# Shaping a minibinder against a fungal SCP domain

A histidine on one of the target's strands is the landmark of this site, its ring offering both a flat surface and hydrogen-bonding groups. The site also takes in a neighboring strand, loops and parts of helices. The target was an SCP domain-containing protein from leotiomyceta, and the sequence used may be just one domain of it.

Target sequence: MMLPTKTSLLASFALLGATQAHYMDIIGDWRWRMGLYQLQYSSSLEANARKTVVDSNGQMIHQLNPGSYGQVLAPGGTSDNDFWRVLVGGWLCELPNAPGMNGVCAEASKGWYYGGQTGHAELMRSTQLKTIGCAQYKGIWACDLGY

Starting 64-residue minibinder: MARLRLRFEGQSFEVDLAESRYLPSFGRAPDGSRVQVWRESDGLLRVLFFDADGRFLAERLVAH

Here is the predicted structure of the unmutated complex.
């Protein structure tokens, strides 16, 4: 590693340090698999999602703070694999035959109960909303979506 | 039988959801503000918020 080119090293480090939230990489991968445009990360929607899960204190209660035009909730842990299971199993697999799912729901749906609901998958597949932010607290994930 | 729990502008609502997309569901908060809920599709809800005077405040989507 060359350290003497301060500007070059800082530019490279700044680019690496400007990473989006880890859950955004998972969302981006699945939107790409589904043939959908990328949602843009929003720190304000992430803050709204965090406020929802903190105020709900482990309960499944929607909270529609300013700027949030859509919201999905699900139980899940904090790891990237936990978020993958929430996104794919909890939300997207409500529509297991939708474009891009490619049979993943045979395994990913295990442990999820949908009750005939499709709204989480419909929101996460939105072609109208443009921005997203998510947060987790006390076993609950929220994602807030906006324009 | 399905029940939606949500908060908006410091108020809490509980709404017993109609099963038909052609029927609204209603809720009220203690301050008199109101919510009207429609099934946008079989699995997506459109939520309309009104103040206590019936003035429209906001429209939101929630998954339930």
């Amino acid at each position: 590693m060359m350290l003497p080119t301060k500007t070059s090293l800082l530019a490279s480090f700044a680019l690496l340090g400007a990473t989006q939230a880890h859950y955004m990489d998972i969302i981006g991968d699945w939107r790409w698999r589904m043939g959908l445009y990328q949602l843009q990360y929003s720190s304000s929607l992430e803050a709204n999602a965090r406020k929802t899960v903190v105020d709900s204190n482990g309960q499944m209660i929607h909270q529609l703070n300013p700027g949030s035009y859509g919201q999905v909730l699900a139980p899940g842990g904090t790891s990237d694999n936990d978020f993958w299971r929430v996104l794919v199993g909890g939300w997207l697999c409500e529509l297991p035959n939708a474009p891009g799912m490619n049979g993943v729901c045979a395994e990913a749906s295990k442990g999820w109960y949908y009750g005939g609901q499709t709204g989480h998958a419909e929101l996460m597949r939105s072609t109208q909303l443009k921005t997203i932010g998510c947060a987790q607290y006390k076993g609950i994930w929220a994602c807030d979506l906006g324009y | 039988m399905a029940r939606l729990r949500l908060r908006f502008e410091g108020q809490s609502f509980e709404v017993d959801l109609a099963e038909s997309r052609y029927l609204p569901s209603f809720g009220r908060a203690p301050d008199g503000s109101r919510v009207q809920v429609w099934r946008e599709s079989d699995g997506l809800l459109r939520v309309l918020f009104f103040d206590a005077d019936g003035r429209f405040l906001a429209e939101r989507l929630v998954a339930h």

Nothing was measured experimentally; every structure and binding effect here is a computational prediction. The starting binder could not be placed reliably on the target. Each variant was built on the working design, the best so far, and compared with it. All substitutions are in the binder.

## 1. L4→D and R5→N

The calculation disfavored this pair in the binder's first strand. Neither version found a dependable pose, so contacts could not explain the result. Aspartate and asparagine are both poor strand formers, which may have mattered. The starting sequence remained the working design.

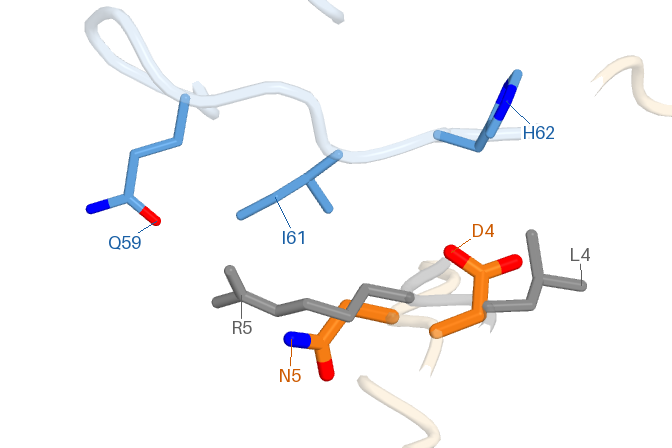
L4→D and R5→N near target Q59, I61 and H62, with old side chains in gray, new ones in orange and target residues in blue. In every panel, a dashed line is a polar contact in that particular model; some don't hold up in repeat predictions, and the text doesn't count them.

## 2. E59→R and L61→Y

These substitutions in the sixth strand were favored and became the working design. A well-defined pose appeared. Binder Y61 formed main-chain hydrogen bonds with target Y69 and Q71, as in strand pairing, while binder R59 grazed target Y69. Since leucine could offer the same backbone groups, those bonds did not establish a need for tyrosine, and neither substitution could take sole credit.

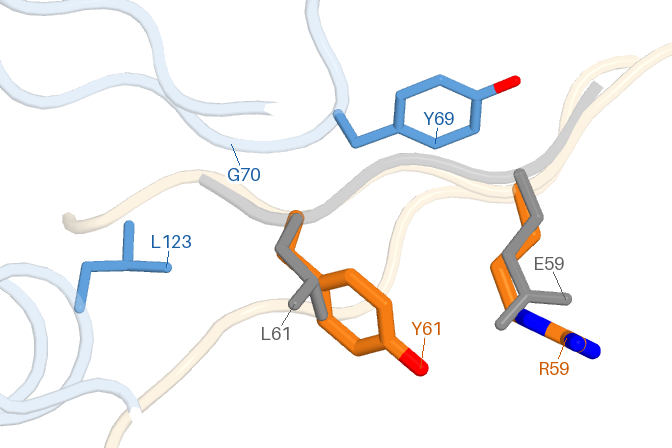
E59→R and L61→Y beside target Y69, G70 and L123.

## 3. F49→L

The calculation was essentially indifferent to this fifth-strand substitution, and it was not kept. Leucine lay against target L64 just as phenylalanine had, suggesting that either hydrophobic group would serve. Binder L6 gained contact with target L64 as binder V62 lost it, and binder D42 picked up main-chain hydrogen bonds to target T118 and G119, with no net benefit.

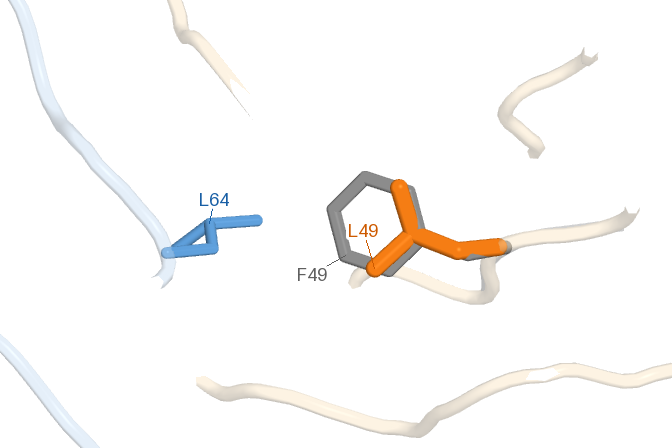
F49→L next to target L64.

## 4. R5→T and V62→M

This variant was disfavored and set aside. In the first strand, binder R5 had hydrogen-bonded to target Q59, leaned on target I61 and paired its backbone with target H62. In the sixth, binder V62 had nestled against target H62 and L64. Afterward the pose was uncertain. Threonine lacks arginine's reach and methionine is longer and floppier than valine, so either could have been responsible.

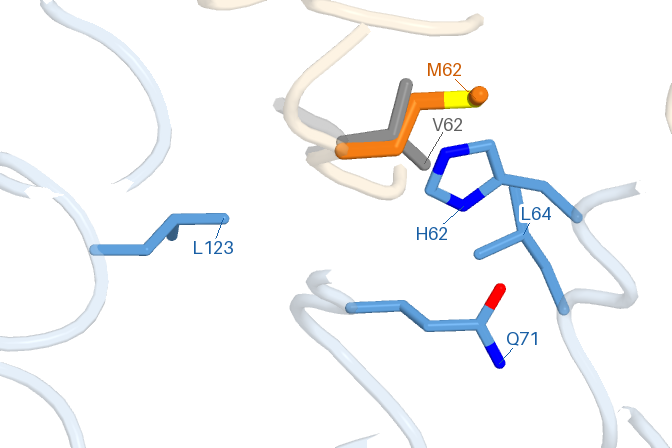
V62→M among target H62, L64, Q71 and L123.

## 5. G43→H and Y61→Q

The calculation strongly disfavored the pair, and the working design stood. Binder G43, in the fifth strand, had made a main-chain hydrogen bond with target G119, and binder Y61 had paired with target Y69 and Q71. No reliable placement survived. Histidine may have crowded a close backbone approach, or glutamine may have suited the sixth strand poorly.

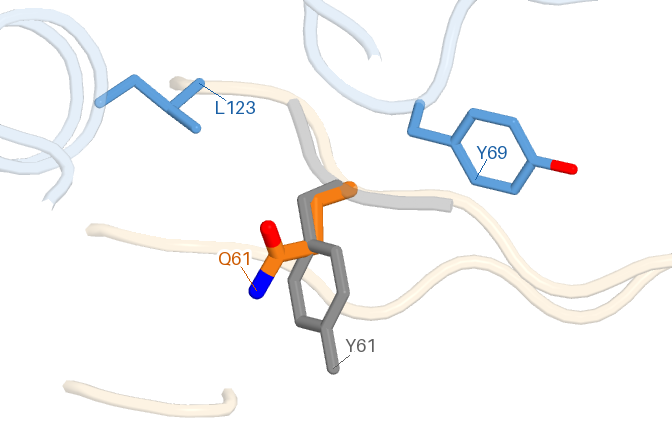
Y61→Q beside target Y69 and L123.

## 6. A2→S, L23→R and H64→N

Favored by the calculation, these loop substitutions were all carried forward. Binder positions 2 and 23 had no persistent target contact before or after, and the terminal N64 skimmed target Q117 and H120 much as the histidine had. The contacts did not account for the gain.

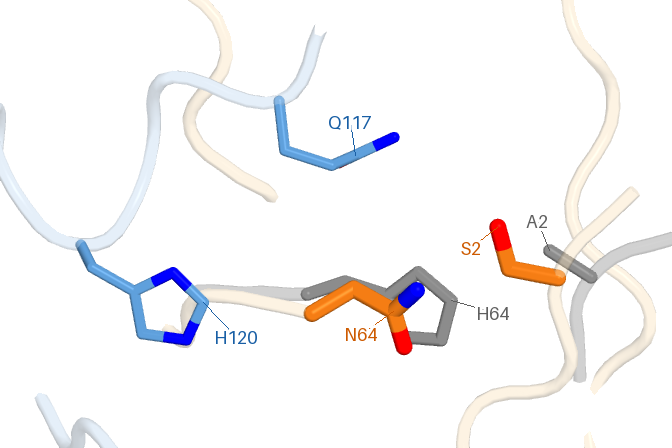
A2→S and H64→N, with target Q117 and H120.

## 7. L6→A

Shortening this first-strand side chain was disfavored, so leucine stayed. Binder L6 had rested against target H62, whereas alanine only brushed target I61 and H62. The pose persisted, but a methyl group probably covered too little of the histidine.

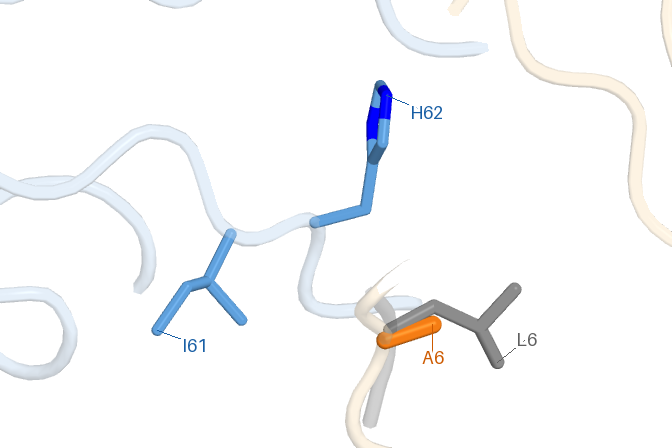
L6→A facing target I61 and H62.

## 8. L44→W and N64→A

This combination was heavily disfavored and discarded. Binder L44, in the fifth strand, had fitted against G119, E122 and L123 on a target helix, while binder N64 had only glancing contact with target Q117 and H120. The variant could not be placed with confidence. An oversized indole against the helix was the likelier cause, although it was not tested alone.

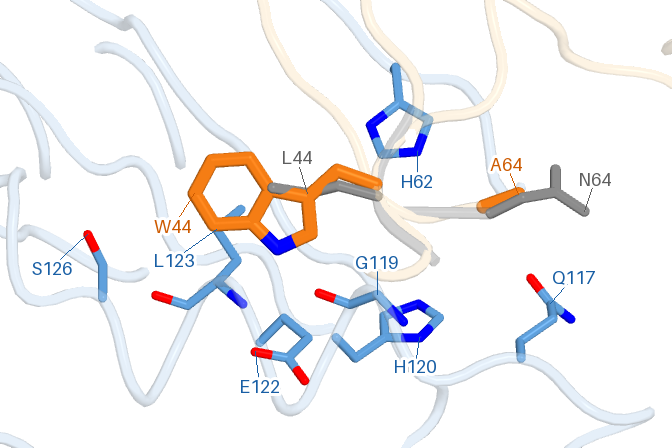
L44→W and N64→A with target H62, Q117, G119, H120, E122, L123 and S126.

## 9. L6→K

Lysine was strongly disfavored, and leucine was again retained. The binder lost its defined pose, and with it the contact between position 6 and target H62. Lysine has length to spare, but its charge is costly to bury. Together with the milder alanine result, this suggested a need for nonpolar bulk.

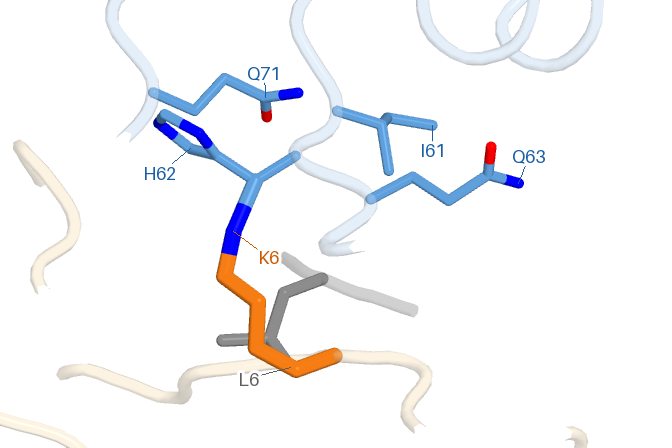
L6→K near target I61, H62, Q63 and Q71.

## 10. R5→A and A63→V

The calculation came down hard against this variant, which was dropped. Binder A63, just past the sixth strand, had hydrogen-bonded through its backbone to target H62 and Q71 and tucked against target G119 and H120. Valine may have been too wide there, while alanine at binder position 5 could not replace arginine's side-chain contacts with target Q59 and I61. The pose became unreliable, and the two effects could not be separated.

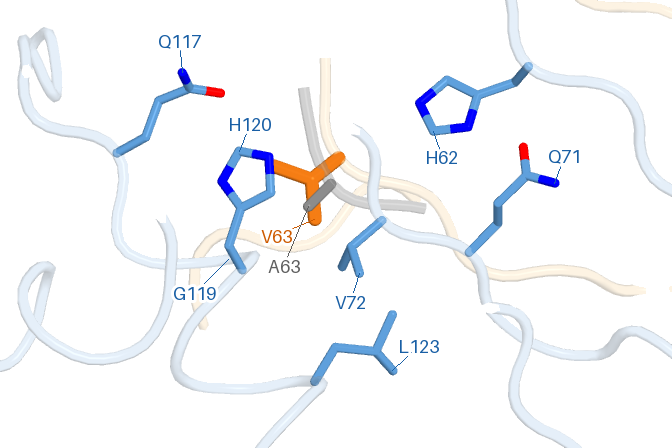
A63→V amid target H62, Q71, V72, Q117, G119, H120 and L123.

## 11. Y61→L and A63→P

This pair, too, was strongly disfavored and not adopted. The binder still docked: its L61 kept the backbone pairing with target Y69 and Q71 and reached target L123, and its R60 met target S68. Binder P63 pressed against target V72, G119, H120 and L123, but alanine's hydrogen bonds to target H62 and Q71 were gone. Proline has no amide hydrogen and constrains the chain, so lost backbone bonding plausibly outweighed the added packing.

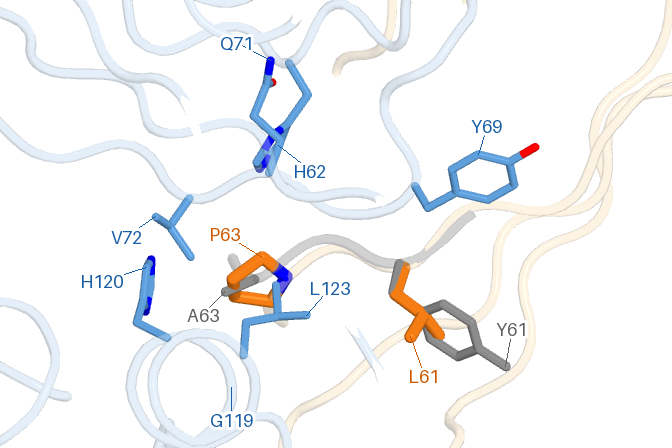
Y61→L and A63→P with target H62, Y69, Q71, V72, G119, H120 and L123.

## 12. R7→P

Proline in the first strand was sharply disfavored, and arginine stayed. Binder R7 had lain across target I61 and Q63, its main chain bonded to target H62 and L64. Proline removed both the long side chain and a backbone donor, which probably explains why no credible pose remained.

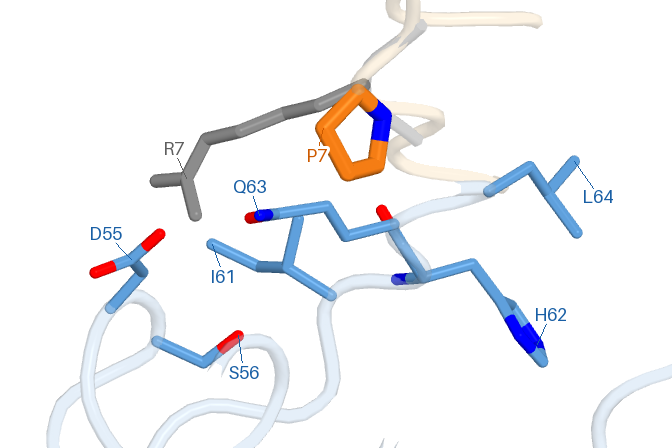
R7→P, with the variant laid onto the earlier design's pose, beside target D55, S56, I61, H62, Q63 and L64.

## 13. L44→I

The calculation strongly favored this substitution, giving a new working design. Isoleucine touched the same target residues as leucine, G119, E122 and L123, and binder A63 actually lost its main-chain bond to target Q71. The contacts thus offered no clear reason for so large a gain. Isoleucine's β-branching may have steadied the fifth strand or fitted the helix surface more closely.

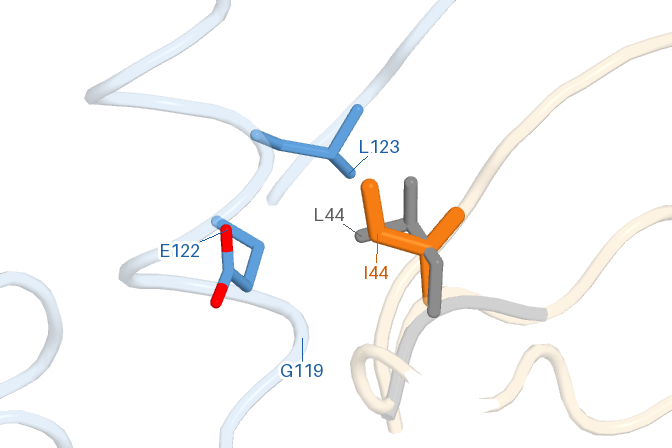
L44→I against target G119, E122 and L123.

## 14. P30→E, R59→E and Y61→L

Together these were markedly disfavored, and none was kept. Binder P30, in a loop, had made no lasting target contact. The other substitutions restored the starting sixth strand, where R59 had grazed target Y69 and Y61 had paired with target Y69 and Q71. As at the start, the pose was unresolved. That pointed toward the sixth strand, though losing proline could also have loosened the fold.

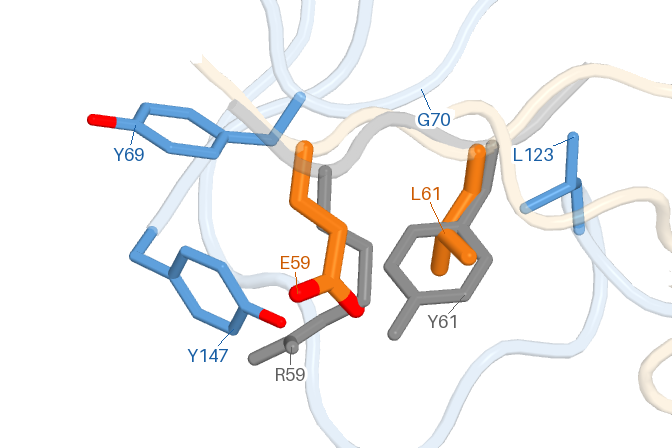
R59→E and Y61→L near target Y69, G70, L123 and Y147.

## 15. R7→S and D42→E

The calculation strongly disfavored this variant, leaving the working design unchanged. No dependable pose was found. Serine could in principle keep the backbone bonds of binder R7, but could hardly span target I61 and Q63. Binder D42, in a loop, had made a backbone hydrogen bond to target T118 and sat against the like-charged target E122; a longer acid might have worsened that repulsion. Either substitution could have done the damage.

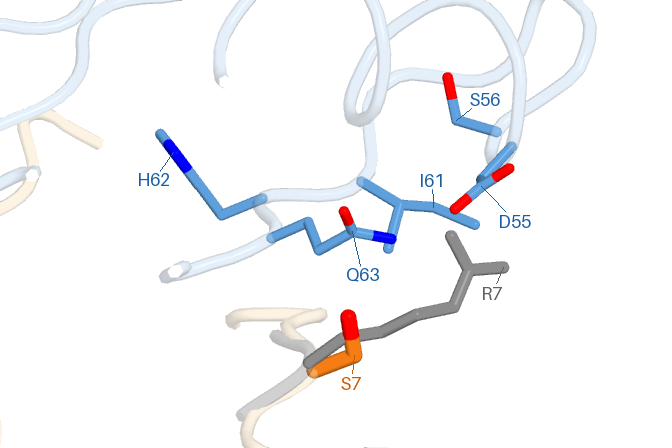
R7→S near target D55, S56, I61, H62 and Q63.

## 16. Y61→L

On its own, this substitution was neither favored nor disfavored, and tyrosine was retained. Leucine preserved the main-chain bonds to target Y69 and Q71 and added contact with target L123, while binder I44 slipped away from target G119. The aromatic ring therefore seemed dispensable. By inference, the accompanying substitutions mattered more in variants 11 and 14, as did E59→R in variant 2.

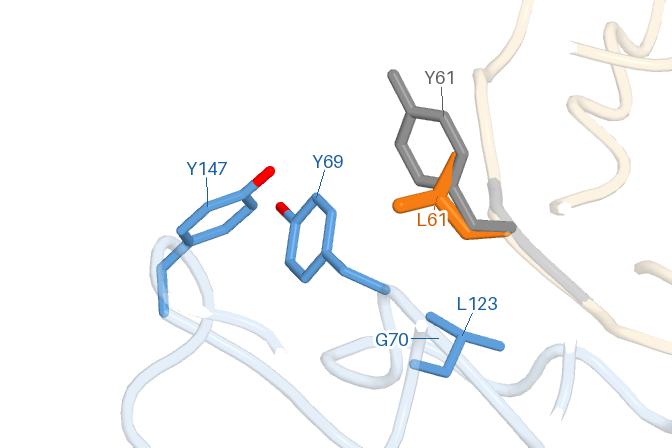
Y61→L beside target Y69, G70, L123 and Y147.

## 17. R46→K and R59→Y

The calculation favored this pair, and both entered the working design. Binder position 46, in the fifth strand, had no sustained target contact with either side chain. Where binder R59 had only grazed target Y69, the new tyrosine settled against it, and binder Y61 now did so too. This aromatic cluster was a plausible source of the gain, though R59→Y was not isolated.

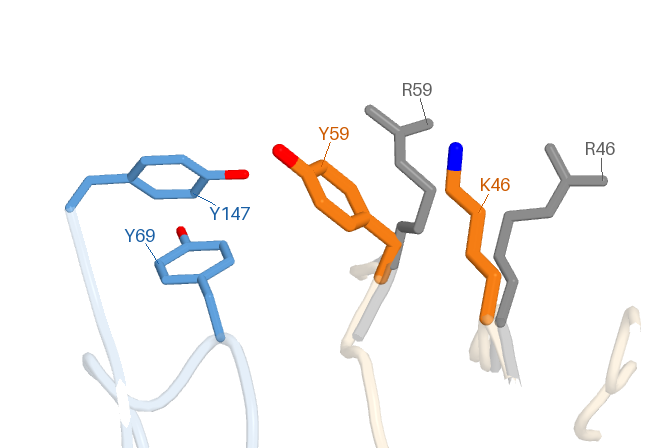
R46→K and R59→Y, with target Y69 and Y147.

## 18. Y59→E and Y61→L

Strongly disfavored, this variant was abandoned. It removed both binder rings that had lain against target Y69, and the pose was no longer trustworthy. Since Y61→L alone had been tolerated earlier, suspicion fell on glutamate, a charged and poor substitute for an aromatic surface. Every design combining binder E59 and L61 had lacked a defined pose.

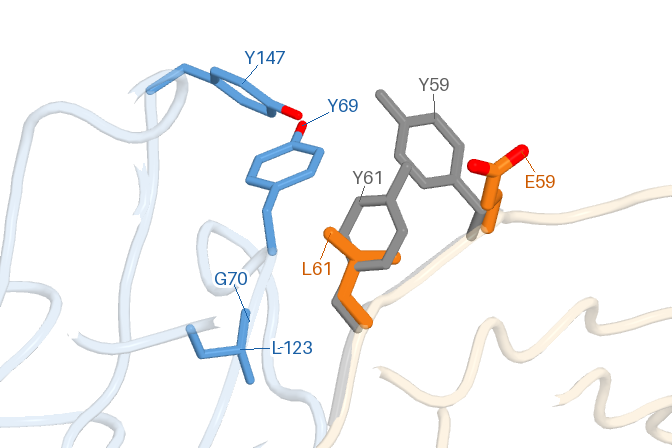
Y59→E and Y61→L near target Y69, G70, L123 and Y147.

## 19. R7→Y

Tyrosine was disfavored by a wide margin, so arginine remained. Binder R7 had hydrogen-bonded to the backbone of target D55, covered target I61 and Q63, and paired with target H62 and L64. Tyrosine instead lay against target Q63, N65 and P66, keeping its backbone pairing only with target L64.

The first strand appeared to have slid. Binder L4 replaced L6 against target H62, binder R5 left target Q59 for target Q63 and L64, and binder F8 lost target L64. Arginine's reach and polar tip may have helped hold the strand in register.

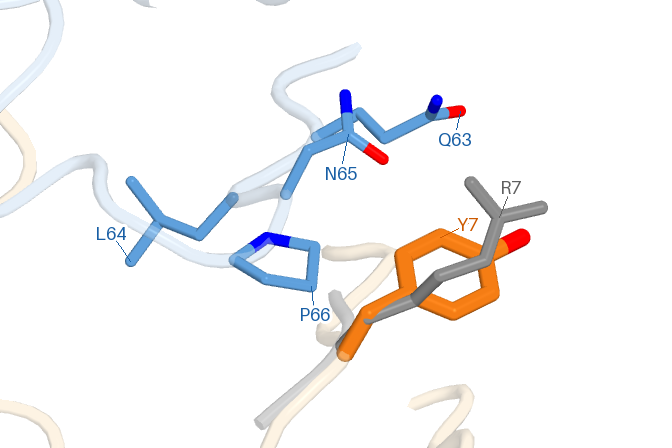
R7→Y, with the old binder laid onto the new pose, beside target Q63, L64, N65 and P66.

## The final design

The best design overall was variant 17, strongly favored over the start and with a confidently predicted interface. It carried A2→S, L23→R, L44→I, R46→K, E59→Y (by way of arginine), L61→Y and H64→N.

Final sequence: MSRLRLRFEGQSFEVDLAESRYRPSFGRAPDGSRVQVWRESDGILKVLFFDADGRFLAYRYVAN

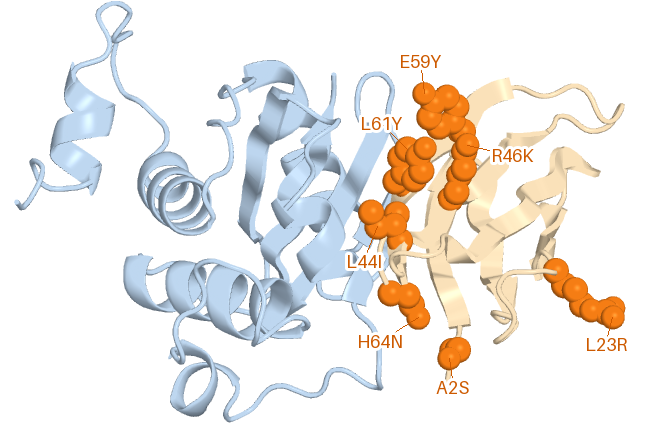
The whole final complex, with the target in pale blue, the binder in pale orange and side chains that differ from the start as orange spheres.

## What this target wants

The predictions favored a binder that paired backbones in two places: its R5 and R7 with target H62 and L64, and its position 61 with target Y69 and Q71. Arginine was preferred at binder position 7, and was never replaced successfully at 5, though always changed alongside something else. Binder L6, F8, F49 and V62 gave nonpolar cover to target H62 or L64, with leucine also acceptable at 49.

Against the target helix, the calculation favored isoleucine at binder position 44, and the small alanine at 63 outlasted both replacements. Near target Y69, the best design had tyrosine at binder position 59, while 61 had accepted tyrosine or leucine. Binder R39, D42 and R60 added hydrogen bonds to target Q117, T118 and S68, respectively, but their individual worth was not established.

The clearest things to avoid were alanine or lysine at binder position 6 and proline or tyrosine at 7. Combined substitutions also argued, less directly, against glutamate at 59, tryptophan at 44, and valine or proline at 63.